Interviewer: The target is a chemosensory protein from Papilio polytes: MKCILLLPILMAVVAAETYSTENDNLDIEAVVRDLPTLISFLDCFNDKKPCDEVQADFKNDMPEAFENACAKCTAAQKHIFKRFLEECEKKAPEDLKALKKKYDPDSKHYAKLVAAISKS

The starting design is a 72-residue minibinder: QPPLLLPEFTPEEKYARRVRRMARQAQRKAERNPELRFLARIYQTITQIIKTIFGNEELELKFNKEFIKLVQ

Where do they meet?

Designer: The binder's opening loop lies against hydrophobic target residues, including Val31, Phe41 and Val54. Its first helix presents arginines to an acidic stretch containing Glu22, Glu53, Asp57 and Glu64, and its second helix touches the target's N-terminal region. All structures and outcomes here are computed predictions, with no binding measurements behind them.

Interviewer: Each round makes substitutions in the best binder so far, the parent sequence. What happens to binding with leucine 6 to isoleucine and lysine 14 to isoleucine?

Designer: It probably stays level, so the parent sequence stands. Loop residue 6 trades the target's Phe41 and Val54 for Asp52. On the first helix, Ile14 rests against target Glu53 as lysine does, suggesting that contact needs no charge.

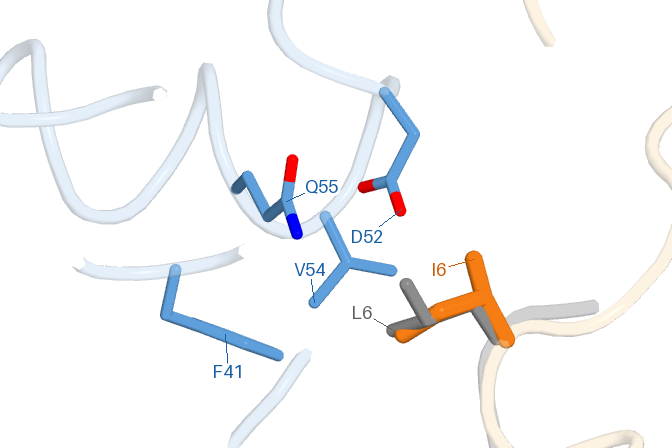
Leucine 6 to isoleucine near target Phe41, Asp52 and Val54, with the old side chain gray, the new one orange and target residues blue. Throughout, dashed lines are the polar contacts of just the one model drawn; a bond that most other predictions lack is treated as absent in the text.

Interviewer: Is binding preserved, improved or reduced following proline 3 to aspartate and isoleucine 53 to leucine?

Designer: Preserved, in the prediction, and neither is kept. Position 3 has no lasting contact either way, while second-helix Leu53 only grazes the target's Pro8, which isoleucine lies against.

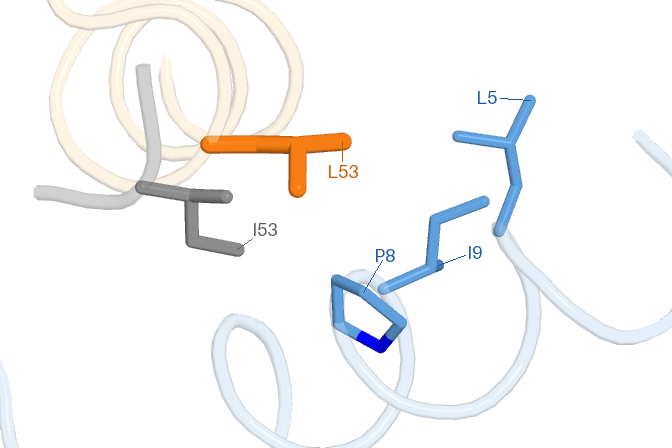
Isoleucine 53 to leucine beside target Pro8 and Ile9.

Interviewer: So if I introduce leucine 6 to glutamate and arginine 17 to tyrosine, does binding go down?

Designer: Yes, it is predicted to drop sharply, with no reliable placement of the binder. First-helix Arg17 normally forms salt bridges with target Glu22 and Asp57 and hydrogen-bonds to Asn23. Tyrosine lacks its charge, and Glu6 brings charge to a hydrophobic patch. Either could be responsible.

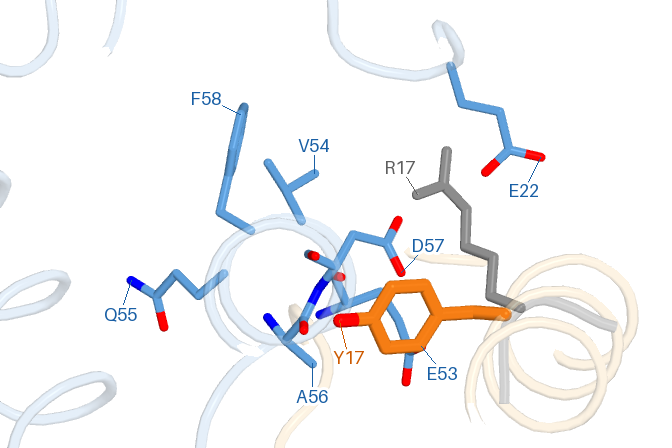
Arginine 17 to tyrosine, overlaid on the parent pose, near target Glu22 and Asp57.

Interviewer: True or false: arginine 21 to lysine with lysine 51 to leucine would outperform the parent sequence.

Designer: False, it is expected to underperform badly, with no dependable pose. First-helix Arg21 bridges the target's Glu53 and Asp57, perhaps needing arginine's broad, forked tip. Second-helix Lys51 only brushes target Ser20, but its loss may contribute.

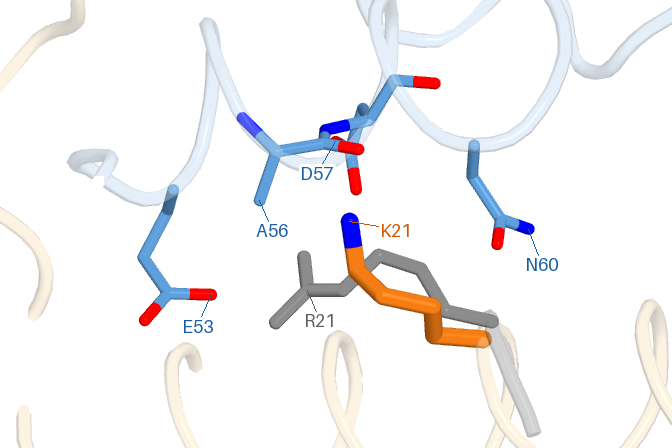
Arginine 21 to lysine, overlaid on the parent pose, near target Glu53 and Asp57.

Interviewer: What happens with arginine 17 to methionine and arginine 24 to tyrosine?

Designer: Binding probably deteriorates greatly, and the pose becomes uncertain. Methionine is long but cannot replace Arg17's salt bridges. Removing first-helix Arg24 from beside the target's like-charged Lys72 brings no apparent rescue.

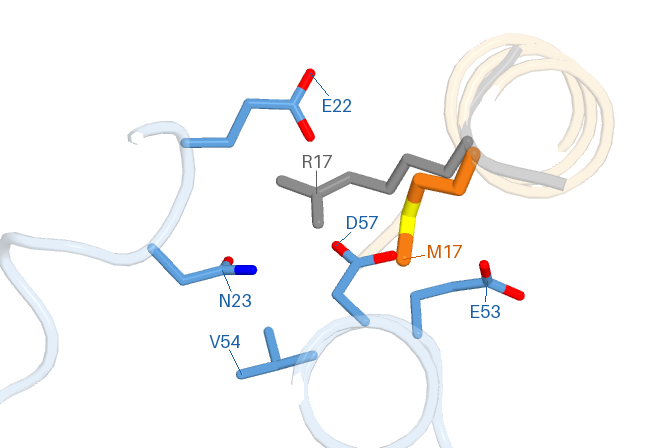
Arginine 17 to methionine, overlaid on the parent pose, near target Glu22, Asn23 and Asp57.

Interviewer: Is binding preserved, improved or reduced following arginine 17 to leucine and arginine 20 to alanine?

Designer: Greatly reduced, by prediction, with no convincing complex. Both arginines pair with the target's Glu22, so these nonpolar replacements plausibly leave its charge unmet.

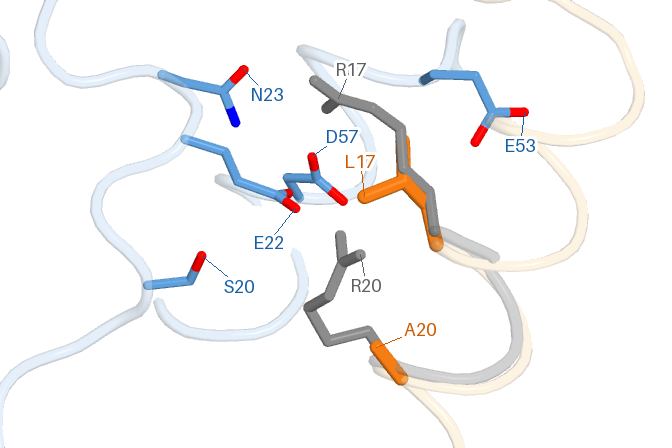
Arginine 17 to leucine and arginine 20 to alanine, overlaid on the parent pose, near target Glu22 and Asp57.

Interviewer: If I introduce leucine 5 to lysine and arginine 28 to proline, does binding go down?

Designer: Yes, predicted binding falls steeply and the placement is unclear. Loop Leu5 normally sits against target Ala30 and Val31, poor partners for a charge. Proline gives up Arg28's salt bridges to target Asp61 and Glu64 and may disrupt the first helix.

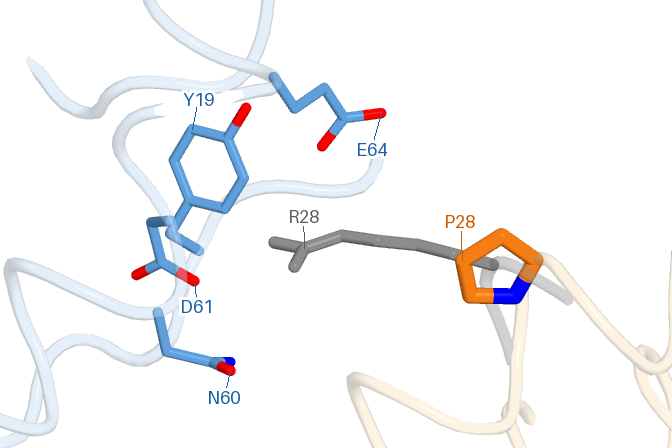
Arginine 28 to proline near target Asn60, Asp61 and Glu64.

Interviewer: True or false: leucine 6 to phenylalanine with lysine 51 to arginine would outperform the parent sequence.

Designer: True, it is predicted to, and it becomes the parent sequence. Phe6 keeps the target's Val54 and exchanges Phe41 for Leu26, a hydrophobic setting that suits a ring. Arg51 gains a salt bridge to target Glu22, and binder Arg21 adds a hydrogen bond to target Glu53's backbone. Either substitution could supply the gain.

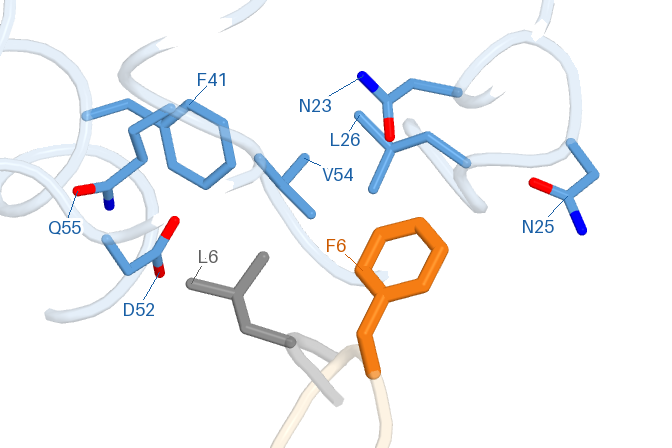
Leucine 6 to phenylalanine near target Leu26, Phe41 and Val54.

Interviewer: What happens with arginine 17 to threonine and arginine 24 to serine?

Designer: Binding probably deteriorates severely, leaving no trustworthy pose. These short, neutral residues cannot reproduce Arg17's salt bridges, or those Arg24 now makes with target Glu17 and Glu64.

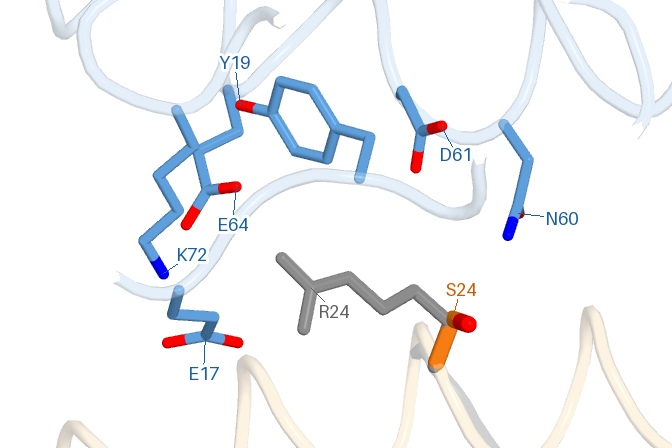
Arginine 24 to serine, overlaid on the parent pose, near target Glu17, Glu64 and Lys72.

Interviewer: Is binding preserved, improved or reduced following arginine 20 to tyrosine and arginine 21 to histidine?

Designer: Much reduced, in a prediction that cannot place the binder reliably. Tyrosine and mostly neutral histidine seem poor stand-ins for charges facing the target's Glu22, Glu53 and Asp57.

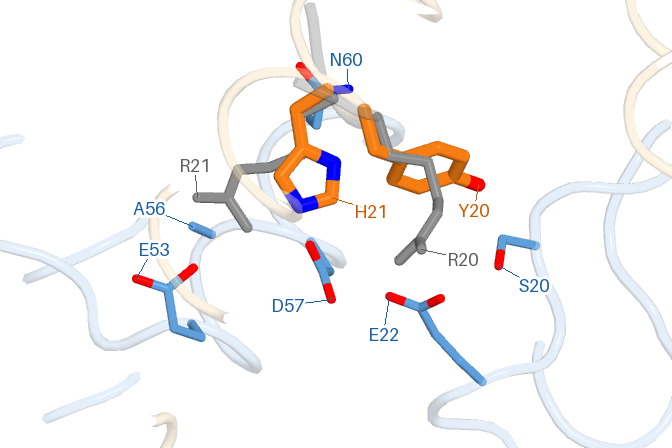
Arginine 20 to tyrosine and arginine 21 to histidine, overlaid on the parent pose, near target Glu22, Glu53 and Asp57.

Interviewer: So with alanine 16 to arginine and arginine 28 to tyrosine, does binding go down?

Designer: No, it is predicted to go up, and both carry forward. Tyr28 gives up arginine's bonds to target Asn60 and Asp61, but stays against Glu64 and hydrogen-bonds to Glu67. First-helix residue 16 has no persistent contact before or after, though its new charge might help near an acidic surface. Their effects cannot be separated.

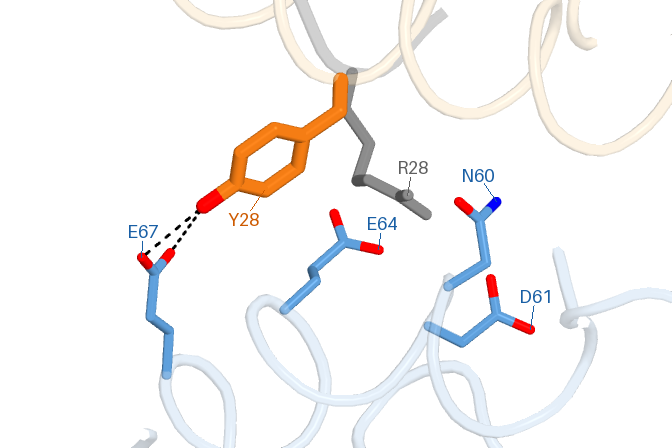
Arginine 28 to tyrosine near target Asp61, Glu64 and Glu67.

Interviewer: True or false: leucine 5 to alanine with arginine 21 to histidine would outperform the parent sequence.

Designer: False, it would probably fall far short, without a settled pose. Alanine shrinks a side chain now touching target Phe41, and histidine again likely forfeits Arg21's salt bridges.

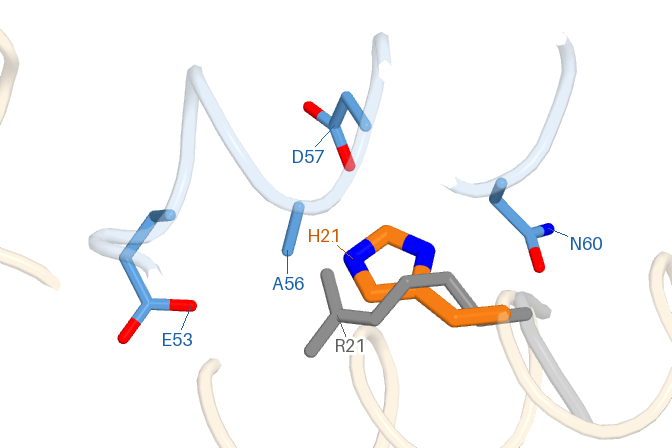
Arginine 21 to histidine near target Glu53, Asp57 and Asn60.

Interviewer: What happens with proline 2 to tryptophan and arginine 20 to proline?

Designer: Binding probably deteriorates drastically, with no credible arrangement. Loop Pro2 has no regular contact to lose. Pro20 is the likelier cause, removing a salt bridge to target Glu22 and a backbone hydrogen-bond donor in mid-helix.

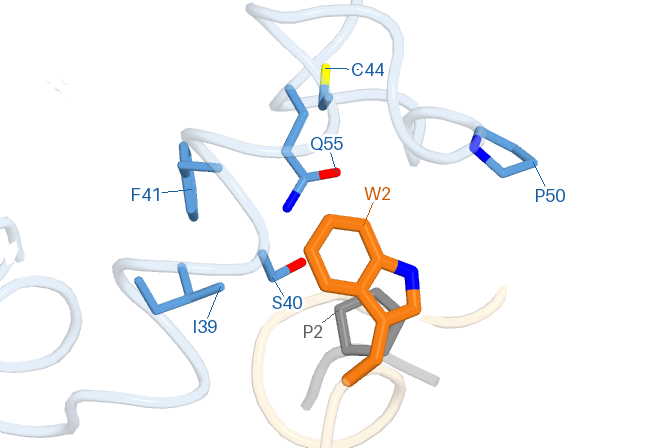
Proline 2 to tryptophan, overlaid on the parent pose, near target Ser40, Phe41 and Pro50.

Interviewer: Is binding preserved, improved or reduced following proline 3 to histidine and arginine 21 to tryptophan?

Designer: Reduced, as modelled. Position 3 stays uninvolved. Trp21 hydrogen-bonds to target Asp57 and Glu53's backbone but cannot form salt bridges. The binder shifts, and although its loop finds new contacts, its Phe9 leaves target Glu53 and Val54.

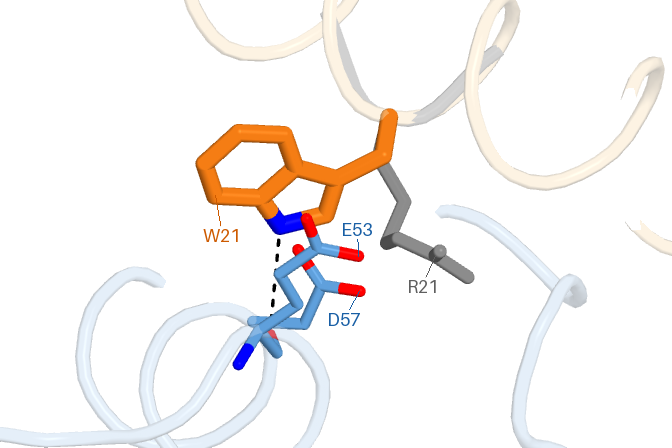
Arginine 21 to tryptophan, with the old binder overlaid on the new pose, near target Glu53 and Asp57.

Interviewer: If I introduce arginine 17 to lysine and arginine 32 to lysine, does binding go down?

Designer: Yes, predicted binding drops. Lys17 keeps the salt bridges to target Glu22 and Asp57 but loses the hydrogen bond to Asn23. Further along the helix, Lys32 keeps target Glu67 but loses Glu64. Charge alone seems insufficient in at least one of these positions.

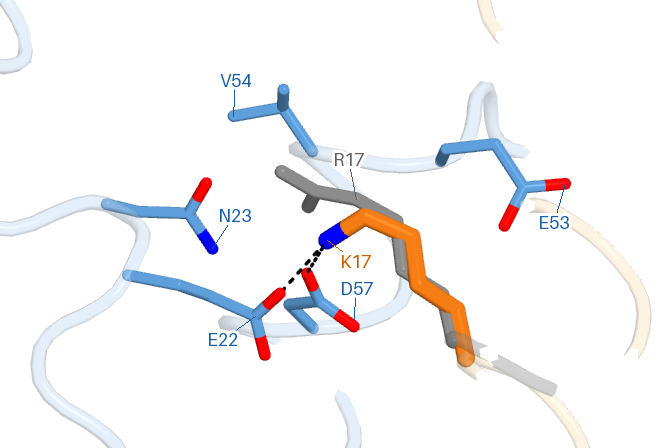
Arginine 17 to lysine near target Glu22, Asn23 and Asp57.

Interviewer: True or false: arginine 24 to glutamate with glutamine 27 to arginine would outperform the parent sequence.

Designer: True, by prediction, giving a new parent sequence. Glu24 only skims target Asn60, surrendering the salt bridges to Glu17 and Glu64 but removing a positive charge near Lys72. Arg27 trades a hydrogen bond to target Glu17 for the Glu64 salt bridge, though it too lies near Lys72. The positive charge effectively moves one helical turn, but the contacts don't fully explain the gain.

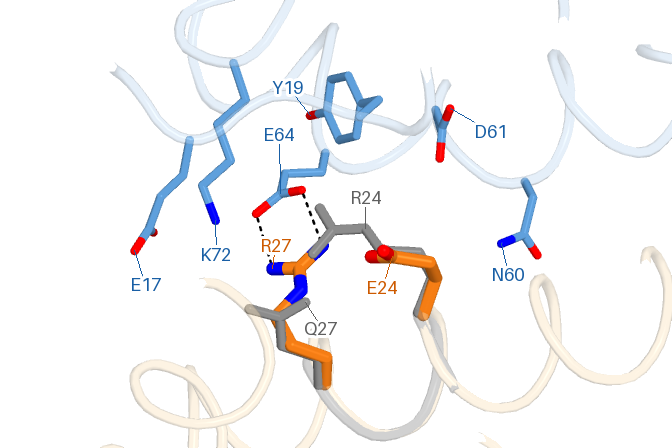
Arginine 24 to glutamate and glutamine 27 to arginine near target Glu17, Glu64 and Lys72.

Interviewer: What happens with leucine 5 to phenylalanine and glutamate 31 to glutamine?

Designer: Binding probably stays level, so neither is retained. Phe5 extends its contact from target Val31 to Ala30 and Thr37. First-helix Gln31 replaces repulsion from target Glu64 with a hydrogen bond, but loses a salt bridge to Lys72. Gains and losses may cancel.

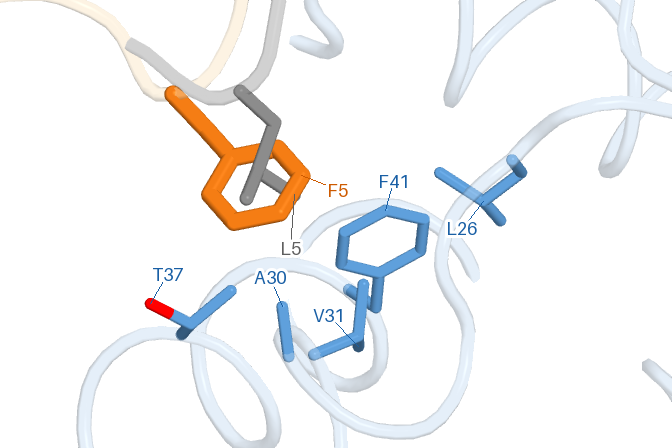
Leucine 5 to phenylalanine near target Ala30, Val31 and Thr37.

Interviewer: Is binding preserved, improved or reduced following arginine 21 to lysine and isoleucine 49 to valine?

Designer: Heavily reduced, with no reliable pose predicted. Second-helix Ile49 makes only glancing contact with target Ile9, so suspicion again falls on lysine replacing Arg21 between target Glu53 and Asp57.

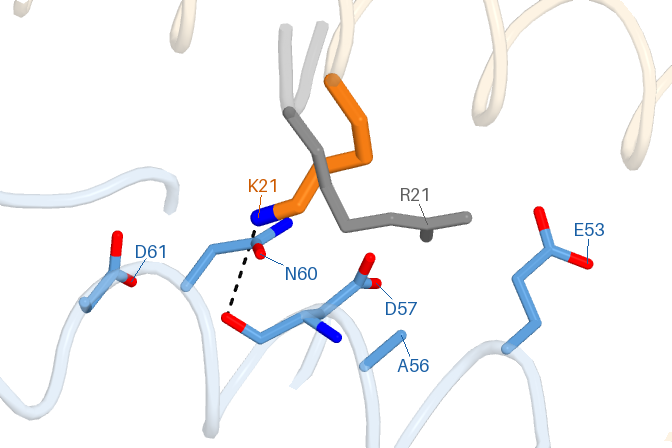
Arginine 21 to lysine near target Glu53, Asp57 and Asn60.

Interviewer: Which design comes out best?

Designer: The one carrying Phe6, Arg16, Glu24, Arg27, Tyr28 and Arg51. It has a confidently modelled interface and is predicted to bind far better than the start: QPPLLFPEFTPEEKYRRRVRRMAEQARYKAERNPELRFLARIYQTITQIIRTIFGNEELELKFNKEFIKLVQ

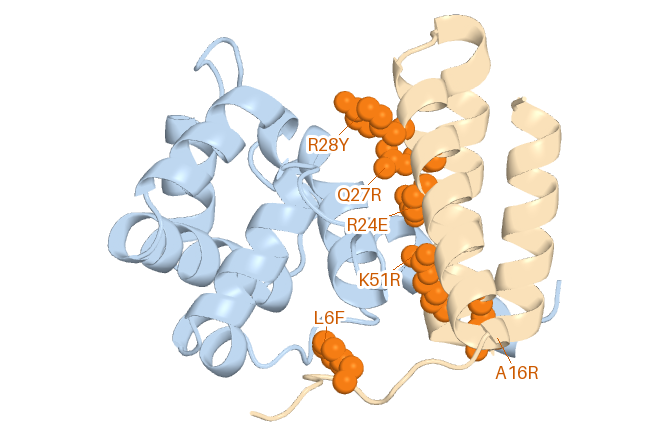
The final complex, with the target pale blue, the binder pale orange and side chains that differ from the start as orange spheres.

Interviewer: What does this target want from a binder?

Designer: The predictions favor arginines at binder positions 17, 20 and 21, facing the target's Glu22, Glu53 and Asp57. Every variant replacing one fares worse, even with lysine at 17 or 21, although each carries a second substitution. They also favor hydrophobic loop residues at 5, 6 and 9, against target Val31, Leu26 and Val54, and Arg27, Tyr28 and Arg32 around target Glu64 and Glu67. Binder position 24 need not be positive when 27 is. They argue against charges at 5 or 6, proline within the first helix, and giving up the central arginines.